# Fitting a nanobody to a metallo-beta-lactamase superfamily protein

The starting design is a nanobody that rests all three of its CDR loops on a bacterial protein of the metallo-beta-lactamase superfamily. Every structure and binding outcome here is computed rather than measured.

Target sequence: MIILQYGHTKTYFINGLLIDTDYAGTINQFFKCIKENNININDIKYILATHYHPDHIGIVPELMKLGIKLIVIDIQKDYIHFSDNIYKKDKLPFEPIDESKIIILPINKGREFFKSLNIDGEIISTTSHSNDSITIIFDNGDCIIGDIEPESYIDIYKGNNKLKEDWDKINSYNPKKIYYSHH

Starting nanobody: QVQLVESGGGLVQAGGSLRLSCAASESTFFVKYIGWFRQAPGPEREFVATIDWWEGNTYYRNSVKGRFTISRDNAKNTVYLQMNNMKPEDTAVYYCAAKGPSRRLIDPDADYWGQGTQVTVSS

Here is the predicted structure of the unmutated complex.
């Protein structure tokens, strides 16, 4: 697994799968980053977003125009346009994701999909950060959690039960290394 | 760059109310969290309240929950802190703070800070 950082978001590449992007406007920094990591653009087959906030999907429309296929987990289906109004308000050039070119994947089919890429892992829902947030659990104990907040935040304020539920799920896999997007 | 300007500070009697405003610059693109910290003499800045600008969620220090309300006006790029049932221990300089998409803004690690506004609660 290769860590790609060309802006504000740590993103990941494994066996033709790109996990997250950065903001819109970072496509040239992305091309430089993949070149520096000896990744050919034609080796990138799929994109999977941990969630559909602006800093995780900003170059997805541009990458889809290059023939890279967007995998949308079934719980994310209603959120693929979440960032459109945020980008529009800030007057940044961002084209909405083309729904005619997406692949919907049921979350319980994550392991089967990963197996087709020679990836041993699965996908779980971890919705404390956003309703469309997912965590990728690799069988080697690596976990990509997107923007799920640290376990220490469970006790900071009353009613943080969703964060506890997410960490209970993650910990049930006996993780060895946690990958945050901004740490 | 994000600029933050506080207003609404002043003197209030115990049990009284005060409303703070934080006007953010037009460009809030890199800002996910806007919130309030306060500093009394000696200790570090302490978390008061934060709003998630994208999702709309709010978070409060336990000692102010139920008394203080953070809210936003997206059209004005302004965040408000309504402080009710104020106590002498609420006396501090109140700072508006803003942070990009990382951890919630509950530690004093903000990317942008206002100049501060004095709030004094008399007994």
């Amino acid at each position: 697994m290769i860590i790609l950082q060309y802006g504000h978001t740590k993103t990941y590449f494994i066996n033709g799968l790109l996990i997250d992007t950065d903001y819109a406007g970072t496509i040239n920094q992305f091309f430089k980053c993949i070149k520096e990591n000896n990744i050919n653009i034609n080796d990138i087959k799929y994109i999977l977003a941990t969630h559909y906030h602006p800093d995780h999907i900003g170059i997805v429309p541009e990458l889809m125009k290059l023939g890279i296929k967007l995998i949308v987990i079934d719980i994310q289906k209603d959120y693929i346009h979440f960032s459109d109004n945020i980008y529009k308000k800030d007057k940044l050039p961002f084209e909405p994701i083309d729904e005619s070119k997406i692949i919907i994947l049921p979350i319980n089919k994550g392991r089967e999909f990963f197996k087709s890429l020679n990836i041993d892992g699965e996908i779980i829902s971890t919705t404390s950060h956003s309703n469309d947030s997912i965590t990728i659990i690799f069988d080697n104990g690596d976990c990509i959690i997107g923007d799920i907040e640290p376990e220490s935040y469970i006790d900071i304020y009353k009613g943080n039960n969703k964060l506890k539920e997410d960490w209970d799920k993650i910990n049930s896999y006996n993780p060895k290394k946690i990958y945050y997007s901004h740490h | 760059q994000v600029q933050l300007v506080e207003s609404g500070g002043g003197l209030v009697q115990a049990g009284g109310s005060l409303r703070l405003s934080c006007a953010a610059s037009e460009s809030t693109f890199f800002v996910k969290y806007i919130g309030w910290f306060r500093q009394a003499p000696g200790p570090e800045r302490e978390f008061v309240a934060t709003i998630d600008w994208w999702e709309g969620n709010t978070y409060y220090r336990n000692s102010v929950k139920g008394r203080f309300t953070i809210s936003r006006d997206n059209a004005k790029n302004t965040v408000y802190l309504q402080m009710n049932n104020m106590k002498p221990e609420d006396t501090a300089v109140y700072y508006c703070a803003a942070k990009g998409p990382s951890r919630r803004l509950i530690d004093p690690d903000a990317d942008y800070w206002g100049q501060g506004t004095q709030v004094t609660v008399s007994s």

Numbering is sequential along each chain, with no antibody scheme. In CDR1, F29 lies against the target's Y23, Y87, D90 and L92. In CDR2, W54 and E55 meet target H53, while CDR3 reaches from target D55 and H182 to Y153 and I156.

Each candidate mutates the parent sequence, the best design so far, and its mutations carry forward only if it does better. Mutated positions always belong to the nanobody.

## CDR1 and the surface around target Y23

Q: The first candidate changes F to V at position 30, which touches target H8 and Y23, and Y to L at position 59, which has no stable partner. Is predicted binding better, worse or tied?

A: Worse. L59 reaches target Y157, but V30 only grazes Y23. Losing the ring's packing may contribute.

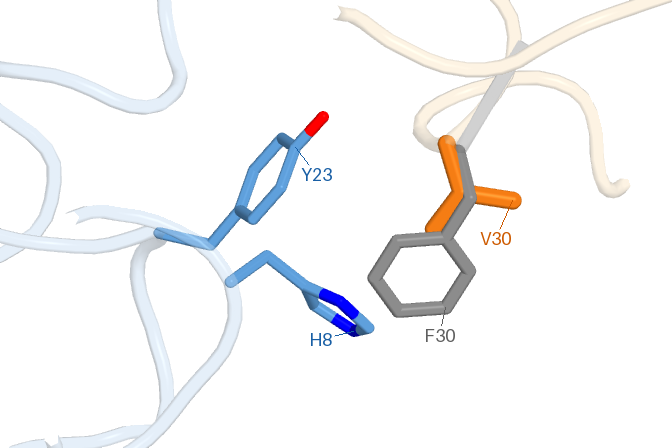
F to V at position 30, with the old side chain gray, the new one orange, and target H8 and Y23 blue. Each close-up shows one of several predicted models, with close polar atoms joined by dashes; only those that persist from model to model count as bonds in the text.

Q: Next come F to N at position 29, in the target's Y23 patch, and P to H at position 101, against target D55 and H182. Does the pair qualify as an improvement?

A: It doesn't; predicted binding goes down. The pose is too uncertain for contacts to explain why.

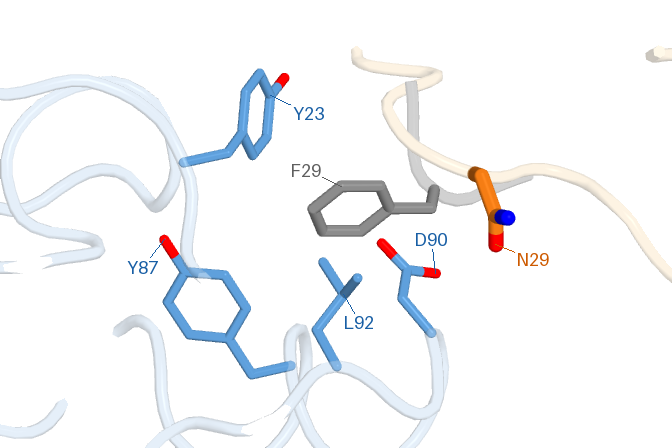
F to N at position 29, with target Y23, Y87, D90 and L92.

Q: After F to I at position 29, alone in that same patch, does predicted binding go down?

A: No, it rises sharply, and I29 joins the parent sequence. It keeps the old contacts and adds target P54, I86 and a backbone hydrogen bond to Y23. A branched side chain probably fits this hydrophobic surface better than a flat ring.

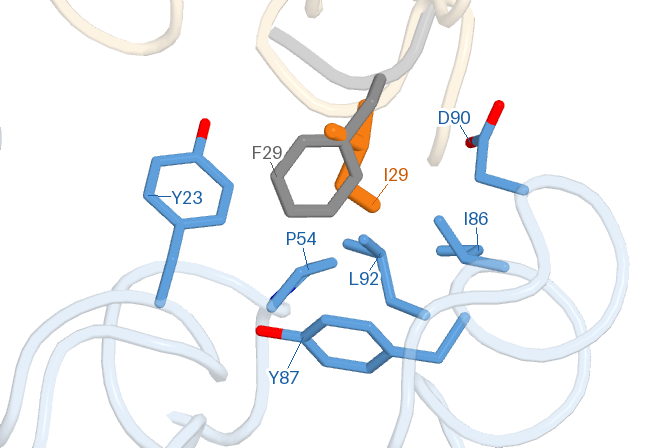
F to I at position 29, with target Y23, P54, I86, Y87, D90 and L92.

## CDR2, CDR3 and the target's histidines

Q: Take K to Q at position 32, which grazes target H53 and H129, and S to Y at position 102, against target H182. Can this candidate out-bind the parent sequence?

A: Yes, it is predicted to, and both mutations stay. Q32 remains peripheral, while Y102 touches target H8 as well as H182. The larger ring may help, though neither mutation is tested alone.

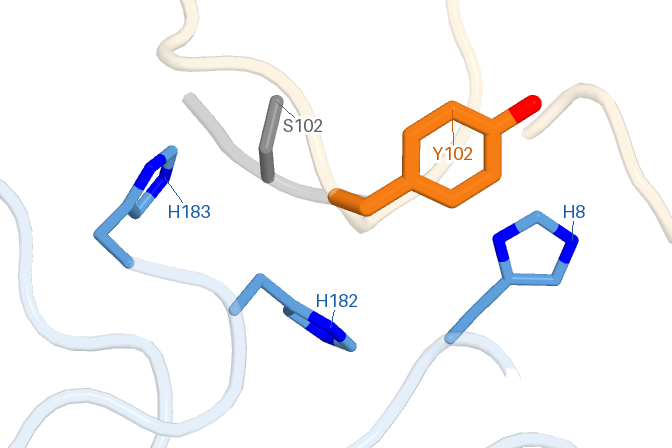
S to Y at position 102, with target H8, H182 and H183.

Q: Nanobody Y59 now rests on target Y157. With only Y to L at position 59, is the candidate expected to bind less well?

A: Yes, less well. Leucine still touches Y157, but may offer that aromatic neighbour a poorer surface than another ring does.

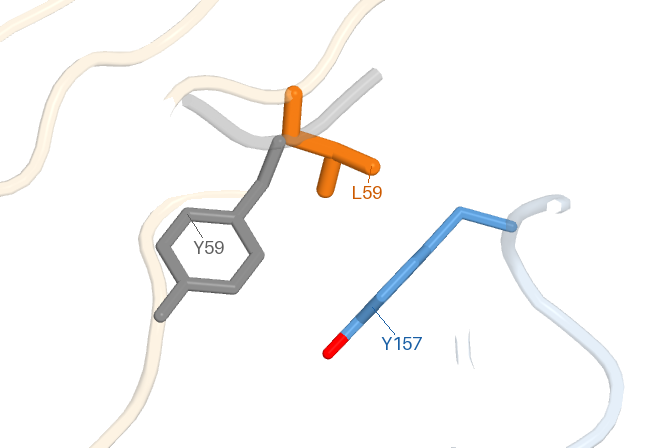
Y to L at position 59, beside target Y157.

Q: Nanobody E55 hydrogen-bonds to target H53 and touches F82 and S130, near the like-charged D132. Is E to Y at position 55 better, worse or a tie?

A: Far worse in the prediction. Tyrosine keeps the hydrogen bond and F82 but loses packing against H53 and S130. Glutamate's fit seems to outweigh any charge repulsion.

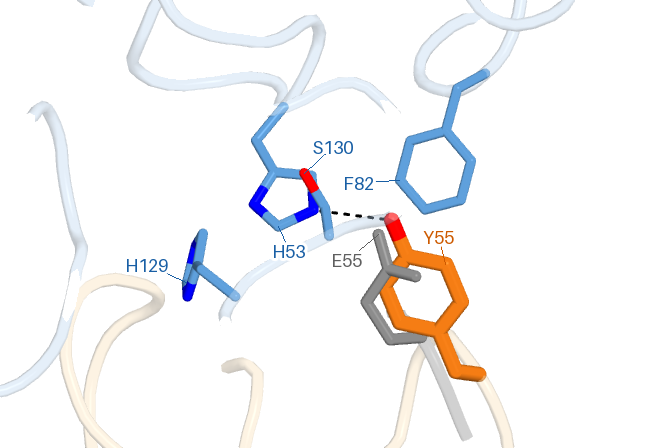
E to Y at position 55, with target H53, F82, H129 and S130.

Q: Consider E to R at position 55, beside target H53, with Y to L at position 102, against target H8 and H182. Does this earn a place?

A: It doesn't; modelled binding falls. R55 moves to target H129, leaving H53 and F82. L102 loses H8 but gains a backbone hydrogen bond to target H183. Either loss could matter.

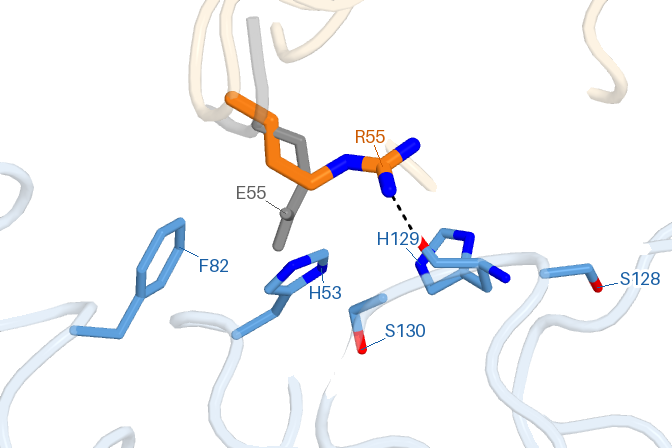
E to R at position 55, with target H53, F82, S128, H129 and S130.

Q: This candidate changes W to Y at position 54, P to K at position 101 and R to Y at position 104. W54 covers target H53, P54, D55, F82 and I86; P101 touches D55; R104 meets target P150, Y153, Y180 and H183. Does predicted binding drop?

A: Yes, steeply. K101 forms salt bridges with target D55 and D147, but Y54 loses D55 and Y104 loses Y180. The new charge pairs apparently cannot offset the other changes.

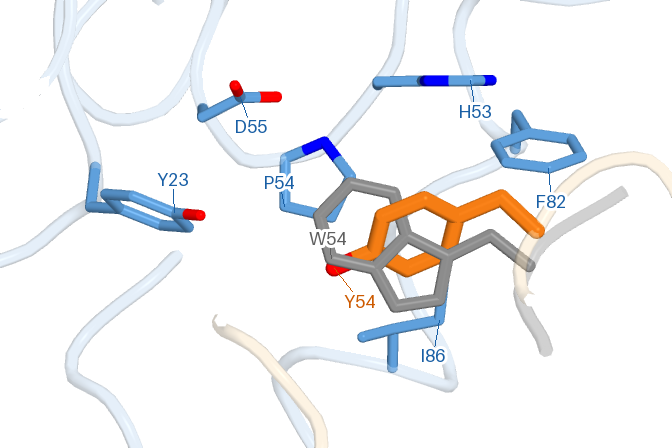
W to Y at position 54, with target Y23, H53, P54, D55, F82 and I86.

## The flanks around target Y23 and Y153

Q: Try S to P at position 27, which grazes target D90; F to W at position 30, on target Y23; and I to F at position 106, on target Y153, I156 and Y157. Can they beat the parent sequence?

A: No, predicted binding roughly ties. P27 has no stable contact, W30 adds target L92, and F106 keeps the same partners. The larger hydrophobic groups seem tolerated.

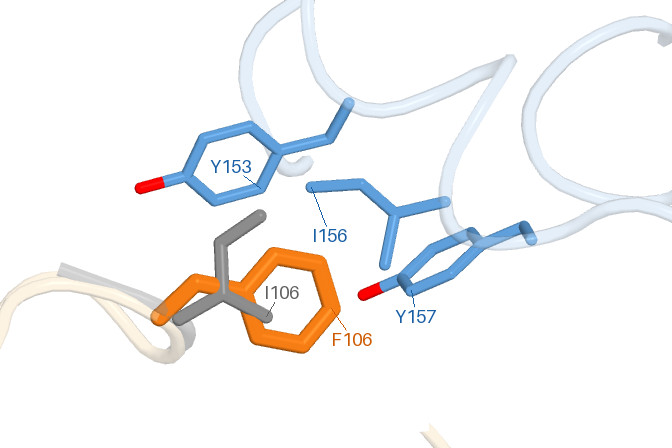
I to F at position 106, with target Y153, I156 and Y157.

Q: Now combine Y to G at position 102, on target H8 and H182; R to Y at position 104, around target P150; and D to N at position 107, hydrogen-bonded to target Y153. Is modelled binding weaker?

A: No, about the same. G102 and N107 make only glancing contact, while Y104 packs against target E149 and adds a backbone hydrogen bond there, perhaps compensating.

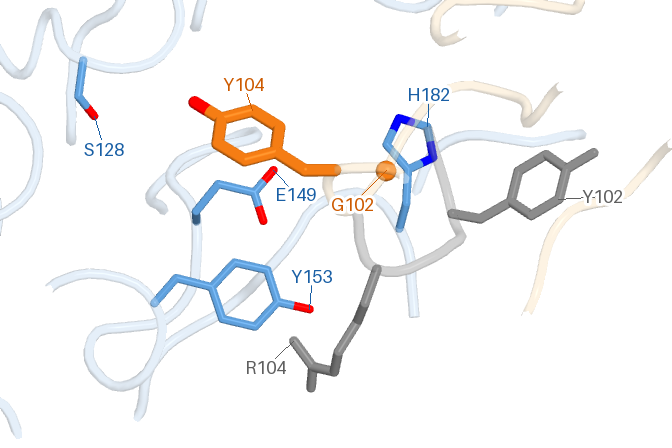
R to Y at position 104 and Y to G at position 102, with the old binder overlaid on the new pose beside target S128, E149, Y153 and H182.

Q: Here the mutations are F to L at position 30, on target Y23; E to H at position 55, on target H53, F82 and S130; and N to T at position 57, grazing target H129. Better, worse or tied?

A: Predicted binding is far worse. L30 keeps Y23, and T57 has no stable partner. Like tyrosine, H55 retains the hydrogen bond to H53 but loses packing there and on S130, suggesting that rings fit poorly.

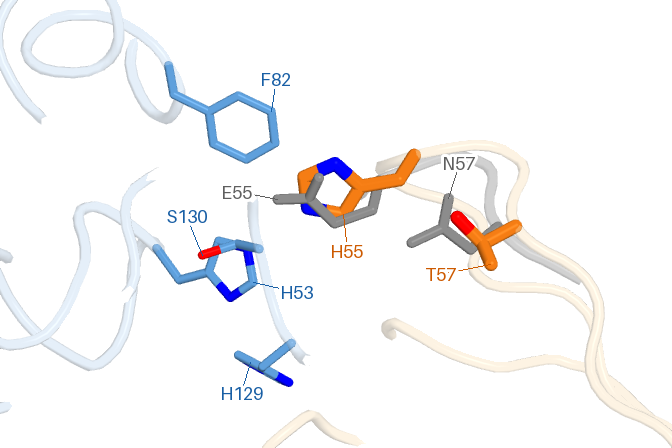
E to H at position 55 and N to T at position 57, with target H53, F82, H129 and S130.

## Along CDR3

Q: Take V to I at position 31 and G to R at position 100, both without stable target contacts, plus D to T at position 107, hydrogen-bonded to target Y153. Does this set qualify as an improvement?

A: It qualifies; predicted binding goes up, and all three carry forward. I31 and R100 still lack stable partners, while T107 trades the hydrogen bond for packing on target I156. Nanobody F30 gains target L92, Y102 gains D147, and Y60 makes a backbone hydrogen bond to Y157. The loops may be settling differently, with no single mutation clearly responsible.

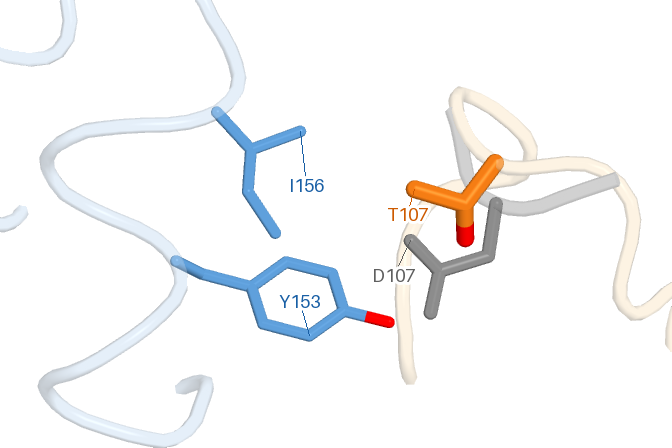
D to T at position 107, with the old binder overlaid on the new pose beside target Y153 and I156.

Q: Nanobody Y102 now touches target D147 through P150, H182 and H183, hydrogen-bonding to the last. After Y to T at position 102, does computed binding go down?

A: Yes, it does. Threonine keeps only H182, and is probably too short to span the site in this pose.

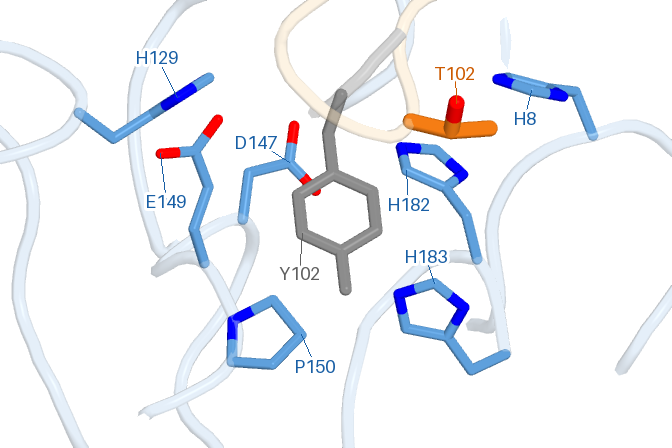
Y to T at position 102, with target residues including D147, E149, P150, H182 and H183.

Q: Pair P to M at position 101, on target D55, with I to L at position 106, on target Y153, I156 and Y157. Can this out-bind the parent sequence?

A: No, it is predicted to fall far short. M101 adds target H182, but L106 keeps only Y157, and nanobody I29 loses target P54 and I86. Losing proline's rigidity or isoleucine's shape may shift the whole binder.

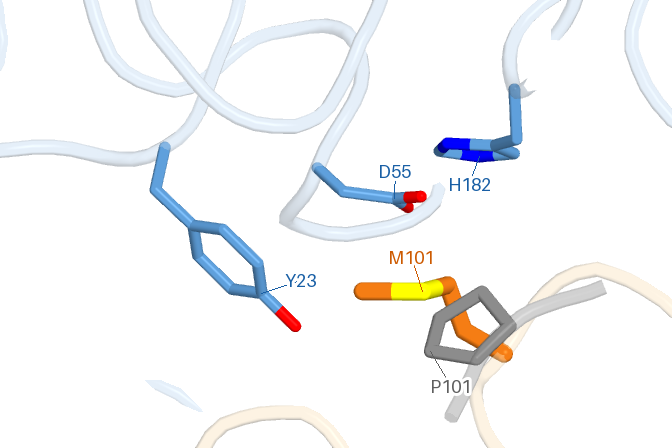
P to M at position 101, with target Y23, D55 and H182.

Q: With E to G at position 55, on target H53 and F82, and Y to S at position 102, spanning target D147 and H183, is the candidate expected to bind less well?

A: Yes, less well. G55 merely brushes F82, and S102 retains only target H182. Both plausibly leave useful surface uncovered.

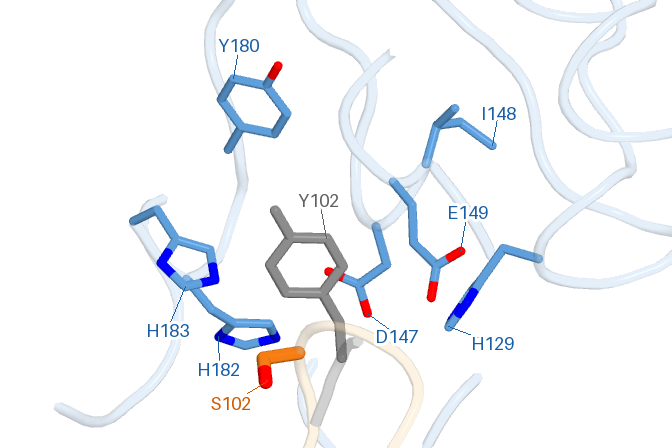
Y to S at position 102, with target residues including D147, I148, E149, H182 and H183.

## The whole interface

The best design carries I29, I31, Q32, R100, Y102 and T107. It has a confidently modelled interface and is predicted to bind far better than the start.

Final nanobody: QVQLVESGGGLVQAGGSLRLSCAASESTIFIQYIGWFRQAPGPEREFVATIDWWEGNTYYRNSVKGRFTISRDNAKNTVYLQMNNMKPEDTAVYYCAAKRPYRRLITPDADYWGQGTQVTVSS

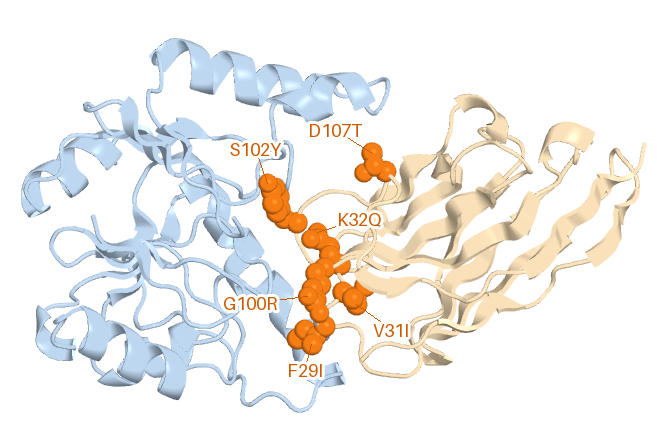
The final complex, with the target pale blue, the nanobody pale orange and side chains that differ from the start as orange spheres.

The predictions favor isoleucine at nanobody position 29 for the target's hydrophobic Y23 patch, glutamate at 55 against target H53, and an aromatic ring at 59 against target Y157. In the final pose they also favor tyrosine at 102, although an earlier combination tolerates glycine. Each preference is supported by a single mutation.

Nanobody F30, W54, P101 and I106 supply further packing, and R104 forms a salt bridge with target E149, but these positions are only tested in combinations. The predictions argue against replacing E55, especially with a ring, and suggest caution about replacing P101, even when the substitute makes new contacts.